The target is 30S ribosomal protein S8 from Candidatus Parvarchaeota: MTDQVSNALNVIFTSKISAKKECIITPMSNFILKILDIMNKGGYIDKYEVINDARGGFIKVTMNENLNKCKSIRPRLPVKINEIQKYEERFLPAIGFGMLIISTSKGLMTNAEARQNGIGGNLIAYVY

The starting nanobody, numbered sequentially along its chain: EVQLVESGGGLVQAGGSLRLSCVASGITVEDANLAWYRQPPGNERDWVATIVLSSRSYADSVKGRFTVSRDNAKNTLYLQMNSLEPEDTATYYCWDHDNKIWGQGTLVTVSS

The two are predicted to dock like this:
């Protein structure tokens, strides 16, 4: 079940539409933290901070202007290295614009990183 | 097995600085979700700082004075504590969030 990923990305997108400066993601998981780290390194959010409290912690995401859309891809679609372009065209608005987040045997990475590593995986999300 | 061993505690005067170390074994600190907590005498453990991936976060009471960092080559987590105050007196623990493992703690005493 990928409800946590879908919920987290929906909160971020809704916060972007509402022009909020920050949003809160709960519950925290390593999978969600890795997705946020990829989005941060891609420039789609300013930062994310893990706040540990007595209730198990939460993530504070600082928004910026670069994010237009993010969404979980359901179902998790397997993708071979030679199929990445097909899914870029399906989910992203233009060639070379945005990114796909792919779960591979080497961990979560972008479509560009998957190409560099010559590996495929399962589609998790798109961001642009 | 996962082990966390803190060191670097001691007695320091108010306004002073101290760097705590937490040497890890059984995990790779580069990949880990690690935190510092502290337990003042007679009180519960309070969160101090977290380091995970590229994120660094701090409790409000220590922001601007404490810095969390790591040295991946030494598999060690650090807490740099500057501008120490008597209220910072506590036993400091490192915490591995994923494995639910505490270190043994290191005592920091800040005298006025």
């Amino acid at each position: 079940m990928t409800d946590q990923v879908s919920n987290a990305l929906n909160v971020i997108f809704t916060s972007k539409i509402s022009a909020k400066k920050e949003c809160i993601i709960t519950p925290m998981s390593n999978f969600i933290l890795k997705i946020l780290d990829i989005m941060n390194k891609g420039g789609y959010i300013d930062k994310y901070e893990v706040i540990n409290d007595a209730r198990g912690g939460f993530i504070k995401v600082t928004m910026n202007e670069n994010l237009n859309k993010c969404k979980s891809i359901r179902p998790r679609l397997p993708v071979k290295i030679n199929e990445i372009q097909k899914y870029e065209e399906r989910f992203l608005p233009a060639i070379g614009f945005g990114m796909l987040i792919i779960s591979t045997s080497k961990g979560l990475m972008t479509n560009a990183e998957a190409r560099q590593n010559g590996i495929g995986g399962n589609l998790i999300a798109y961001v642009y | 097995e996962v082990q966390l061993v803190e060191s670097g505690g001691g007695l320091v005067q108010a306004g002073g600085s101290l760097r705590l170390s937490c040497v890890a074994s059984g995990i790779t600190v580069e990949d880990a979700n690690l935190a510092w907590y502290r337990q003042p005498p007679g009180n519960e453990r309070d969160w101090v700082a977290t380091i995970v991936l590229s994120s660094r976060s701090y409790a409000d009471s220590v922001k601007g004075r404490f810095t969390v960092s790591r040295d991946n080559a030494k598999n060690t987590l650090y807490l740099q504590m500057n501008s120490l105050e008597p209220e910072d007196t506590a036993t400091y623990y490192c915490w591995d969030h994923d494995n639910k493992i505490w270190g043994q703690g290191t005592l920091v005493t800040v005298s006025s």

Every structure here, and every gain, loss or tie, is a computational estimate rather than a measurement.

What does S57H do in the binder's CDR2 loop? S57 rests against the target's E49 and hydrogen-bonds to the backbone of its neighbor V50. Predicted affinity is far lower with histidine. The candidate cannot be placed reliably on the target, so its contacts are unknown, but a ring may be too bulky to sit this close to the target's strand.

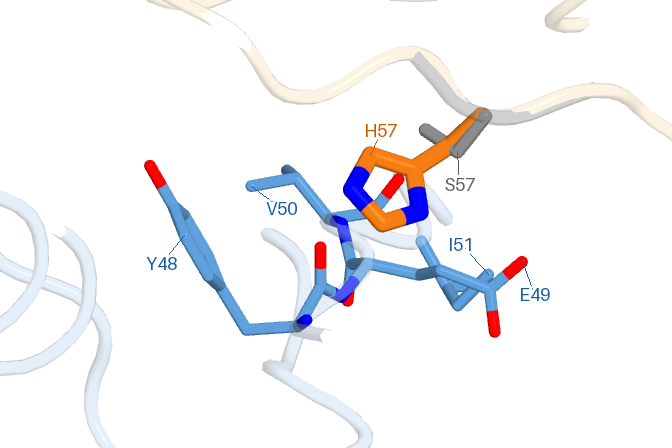
S57H laid onto the earlier design's pose near target E49 and V50, with the old side chain gray, the new one orange and target residues blue. Throughout, dashed lines are the polar contacts of just the one model drawn; only those that persist from model to model count as bonds in the text.

How does S55Q fare, two positions earlier? The binder's S55 lies against target Y48 and hydrogen-bonds to its backbone. This candidate ranks far worse than the starting design, and its binding position is uncertain. Glutamine can form hydrogen bonds too, but its polar end probably reaches beyond the spot that serine's hydroxyl occupies.

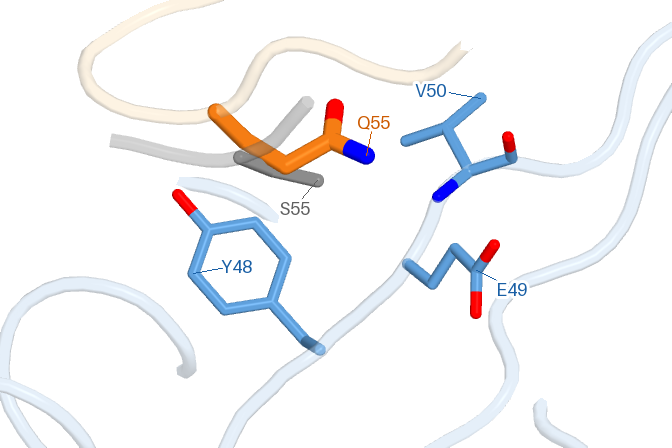
S55Q beside target Y48, E49 and V50.

What about S57N? The swap puts a small amide in place of the serine that meets target E49 and the V50 backbone. The result is a much lower predicted affinity, with no dependable model of the complex. Even a modest increase in size seems to upset the fit here.

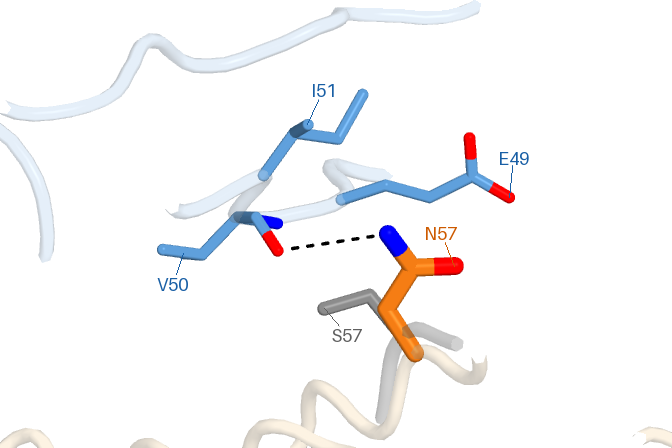
S57N with target E49, V50 and I51.

Where does S54D lead? In the binder's CDR2, S54 hydrogen-bonds to target D37 through both backbone and side chain, and also to Y48. The candidate ranks much worse, and the prediction settles on no clear arrangement. Aspartate would put a negative charge beside D37 while removing a hydroxyl that can donate to it, a plausible double penalty.

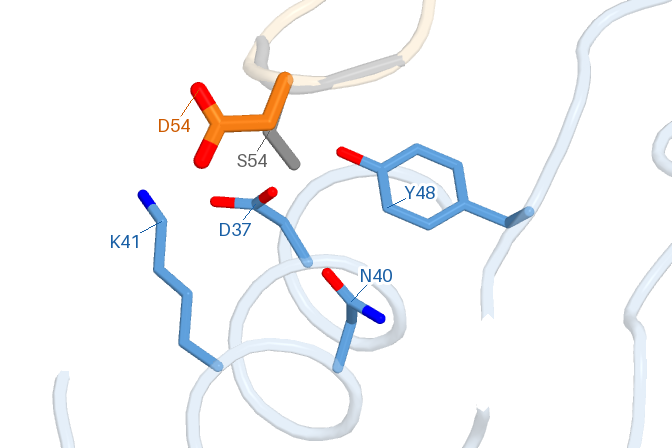
S54D among target D37, N40, K41 and Y48.

How does the binder respond to S55H? The serine being replaced touches target Y48 and bonds to its backbone. Predicted affinity is far lower, and the complex is too uncertain to read contacts from. Histidine's ring likely cannot offer a hydrogen bond at the short reach that serine does.

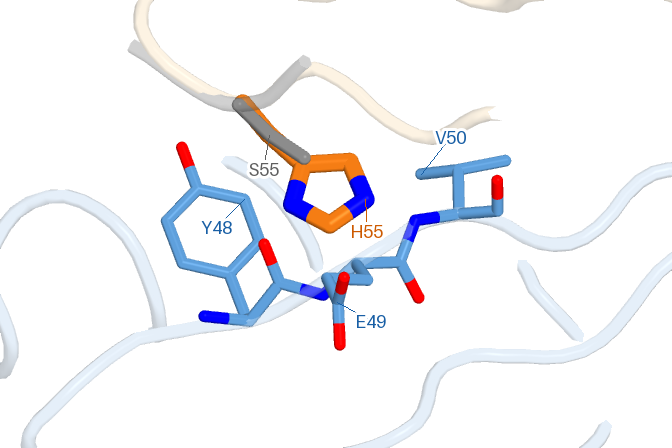
S55H laid onto the earlier design's pose, next to target Y48, E49 and V50.

What comes of L53N? The binder's L53, also in CDR2, nestles against L33, K34 and D37 on a target helix. With asparagine the design ranks far worse and has no trustworthy placement. Leucine can cover target L33 and the hydrocarbon stem of K34, a job for which a shorter, polar side chain seems poorly suited.

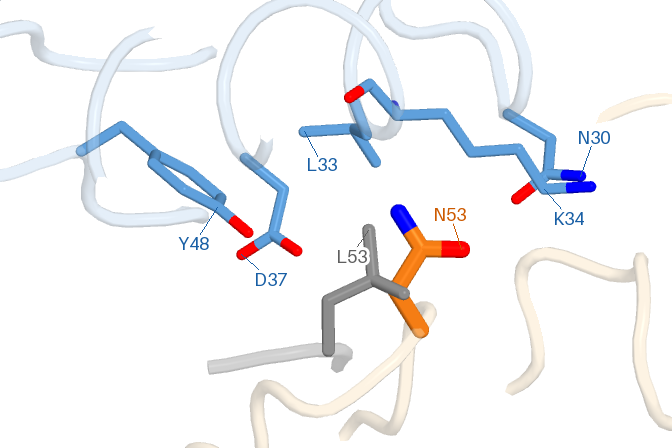
L53N facing target L33, K34 and D37.

What happens in CDR3 with D98L? The binder's D98 makes a hydrogen bond to target N30. The candidate ranks about the same as the starting design, which stays the best design so far. Leucine only grazes N30, so either the hydrogen bond is worth little or shedding the charge offsets its loss.

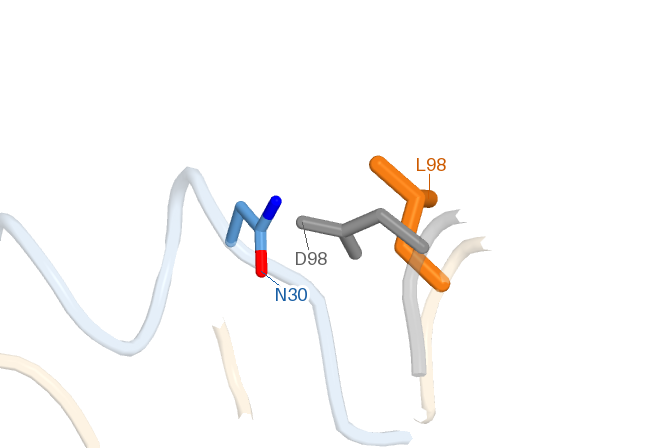
D98L next to target N30.

Back in CDR2, what is the effect of S57E? An acid replaces the serine that sits against target E49 and bonds to the V50 backbone. Predicted affinity ends up much lower, and no reliable complex emerges. Repulsion from E49 could contribute, though the neutral replacements also do badly, which points to size as the shared problem.

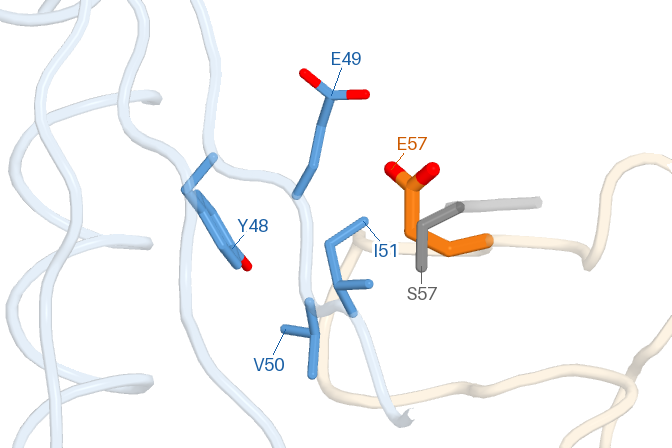
S57E near target Y48, E49, V50 and I51.

How does S55F compare? The binder's S55 has both a surface contact and a hydrogen bond with target Y48. The swap ranks far worse, leaving the binding position unresolved. Two aromatic rings can pair well in principle, but phenylalanine cannot bond to the Y48 backbone through its side chain and may not fit at all.

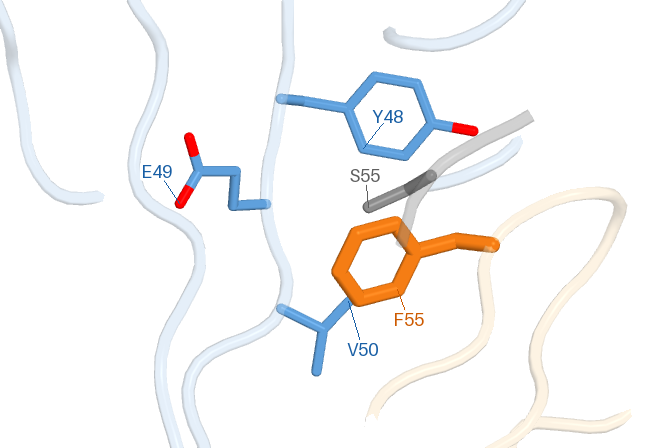
S55F alongside target Y48, E49 and V50.

And D98N? This swap turns the aspartate that hydrogen-bonds to target N30 into an amide of nearly the same shape. Predicted affinity is higher, and the candidate becomes the best design so far. N98 hardly reaches N30 in this model, so the contacts do not explain the gain. A compact, uncharged polar group may simply be more comfortable here.

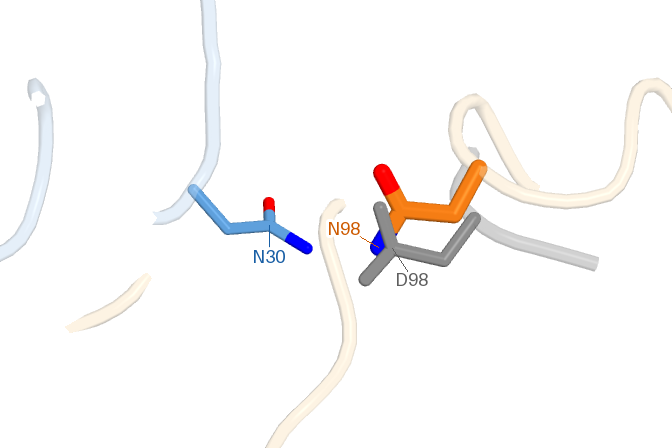
D98N beside target N30.

With N98 in place, what does N33F do? The binder's N33, in CDR1, only brushes target M28, L33 and V50. The candidate ranks better and takes over as the best design so far, carrying both swaps forward. F33 lies against target L33 and V50, while binder V52 loses its close contact with V50 and binder H97 its contact with M28. Covering two hydrophobic side chains with a broad ring apparently outweighs those losses.

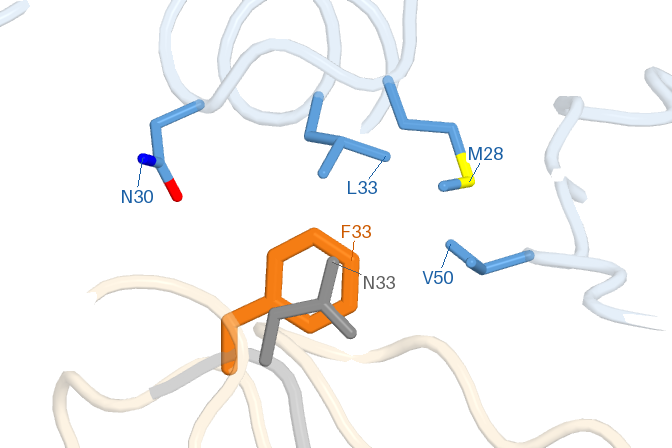
N33F with target M28, N30, L33 and V50.

What does L53I make of the helix contact? The binder's L53 leans on target L33, K34 and D37, and isoleucine is its isomer. The candidate ranks far worse than the best design so far. I53 touches the same residues, but binder S54 loses its backbone hydrogen bond to D37 and gains a bond to target K41, while binder S57 comes away from E49. Branching nearer the backbone may shift the loop, so hydrophobicity alone seems insufficient.

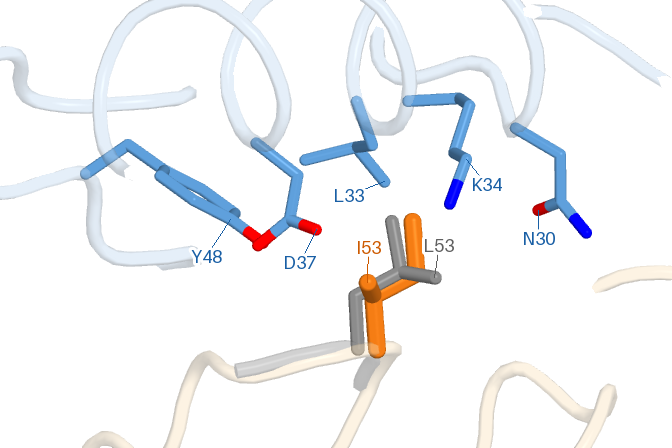
L53I against target L33, K34 and D37.

How does S57R play out? It puts a positive charge where the binder's serine meets target E49 and the V50 backbone. Predicted affinity is much lower, with no credible placement of the nanobody. A salt bridge to E49 is conceivable, yet neutral, acidic and basic replacements all fare badly. Each is larger than serine and lacks its hydroxyl, which probably matters more than charge.

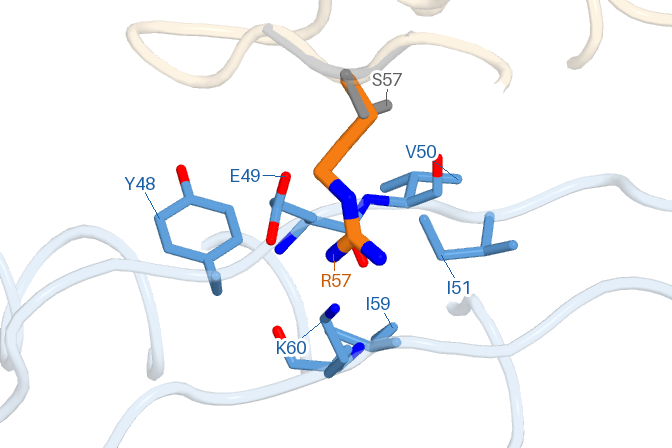
S57R laid onto the earlier design's pose, near target E49, V50, I59 and K60.

What follows from N98R? In the model of the best design so far, which includes F33, binder N98 does hydrogen-bond to target N30. Arginine ranks worse. It also bonds to N30 and rests against it as well, so the contacts alone do not account for the drop. Restraining a long, charged side chain may cost more than the added contact returns.

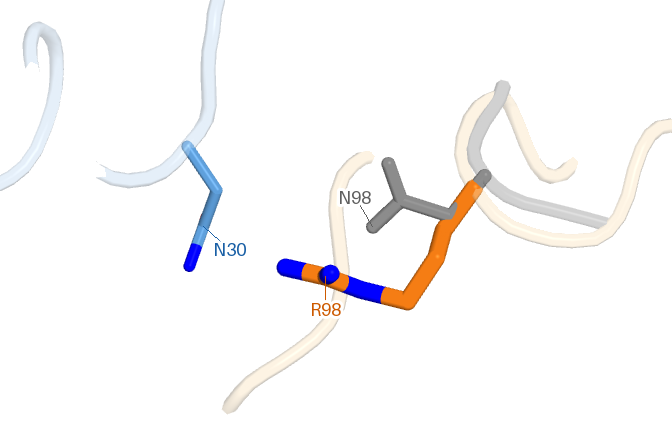
N98R next to target N30.

What does S54P do to CDR2? The binder's S54 uses its backbone to bond to target D37, and its side chain to bond to D37 and Y48. Predicted affinity is far lower for this candidate, whose position on the target is unclear. Proline has neither a backbone NH nor a hydroxyl, and its ring may also reshape the loop.

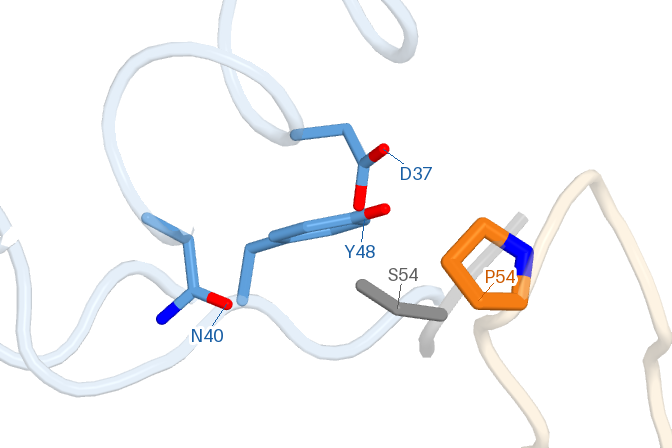
S54P with target D37, N40 and Y48.

What about S54F? The same serine, hydrogen-bonded to target D37 and Y48, now gives way to an aromatic ring. The design ranks much worse and yields no convincing complex. Phenylalanine keeps the backbone NH, so this result suggests that the hydroxyl, the small size or both are also needed.

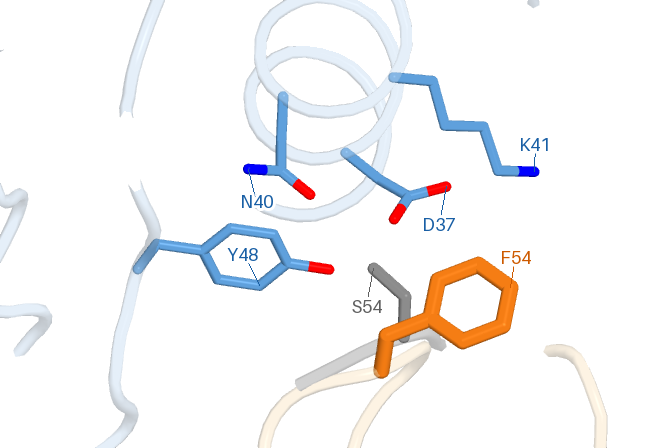
S54F among target D37, N40, K41 and Y48.

How does S55D turn out? Aspartate is a fairly small substitute for the serine that touches target Y48 and bonds to its backbone. A much lower predicted affinity results, again without a reliable arrangement. Like glutamine, histidine and phenylalanine, it is bigger than serine and has no hydroxyl, so it likely cannot reproduce that close bond.

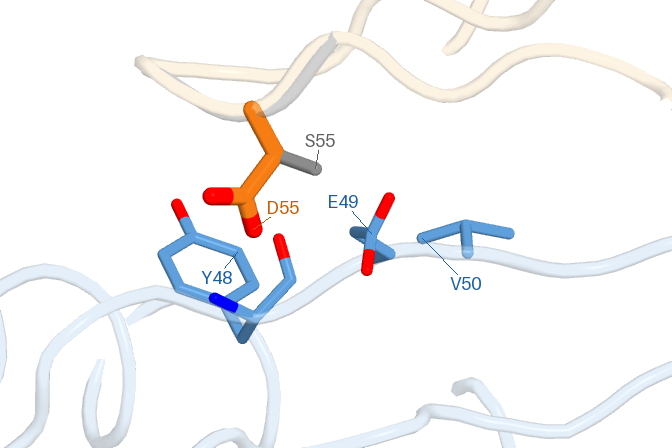
S55D laid onto the earlier design's pose, beside target Y48, E49 and V50.

What is the effect of V52W? In the best design so far, this CDR2 valine makes only glancing contact with target L33, Y48 and V50. Tryptophan ranks far worse, and the model cannot place the candidate with any certainty. Light contact need not mean spare room: with binder F33 already covering target L33 and V50, another large ring may crowd the site.

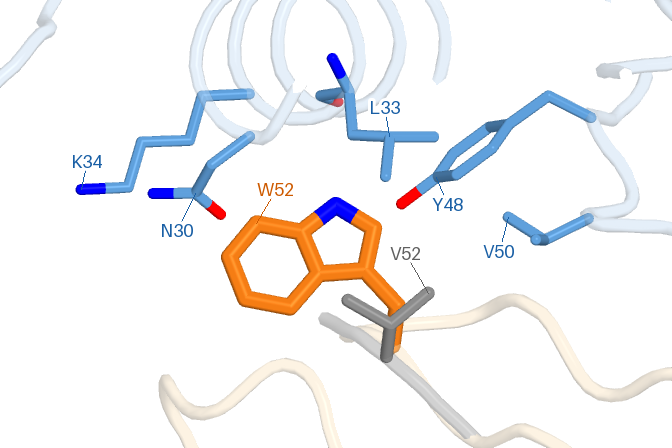
V52W near target L33, Y48 and V50.

What does F33L do in CDR1? The binder's F33 sits against target L33 and V50, and the swap keeps the position hydrophobic. Predicted affinity is lower. The new leucine just skims target N30 and L33 and no longer meets V50, suggesting that it lacks the reach and breadth to span the patch.

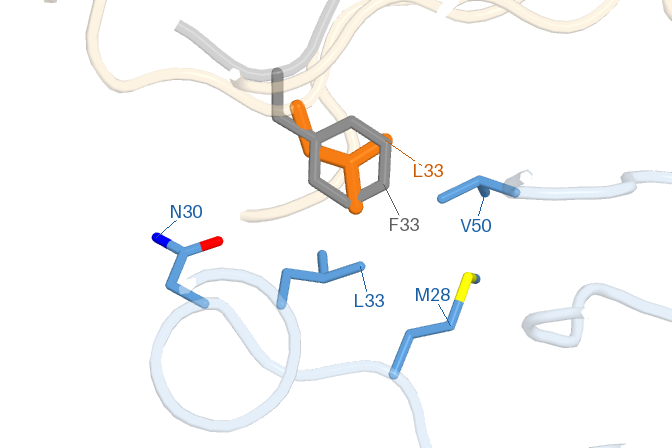
F33L with target M28, N30, L33 and V50.

The best design overall carries N33F and D98N. It ranks far better than the starting nanobody, and its interface is predicted with confidence.

Its sequence is: EVQLVESGGGLVQAGGSLRLSCVASGITVEDAFLAWYRQPPGNERDWVATIVLSSRSYADSVKGRFTVSRDNAKNTLYLQMNSLEPEDTATYYCWDHNNKIWGQGTLVTVSS

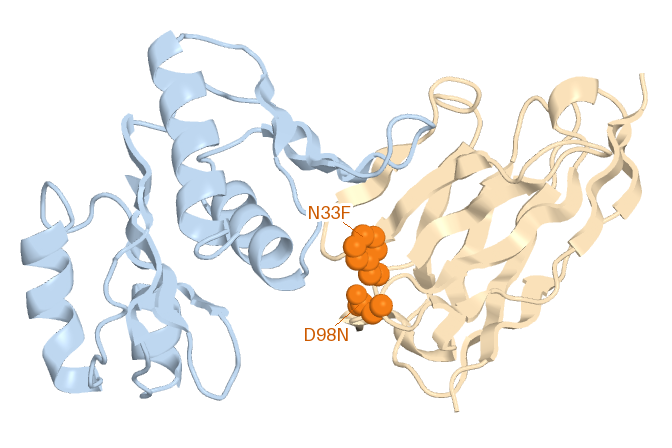
The whole final complex, with the target pale blue, the binder pale orange and the side chains that differ from the start as orange spheres.

For this target, the predictions favor a closely fitted CDR2 that bridges the helix and the strand. Binder position 53 does best as leucine against target L33, K34 and D37, where even isoleucine is costly. Positions 54, 55 and 57 do best as serines, hydrogen-bonding respectively to target D37 and Y48, the Y48 backbone and the V50 backbone. Binder W47 against target I51 and N52, and binder T50 against target V50, complete the contact with the strand and the loop after it, though neither is varied here.

The modelled gains lie outside CDR2. They favor phenylalanine at binder position 33 to cover target L33 and V50, and a compact, neutral asparagine at position 98 beside target N30. The changes they argue against are larger, charged or proline replacements for the three serines, a polar or beta-branched residue at 53, tryptophan at 52, a smaller hydrophobic side chain at 33 and arginine at 98.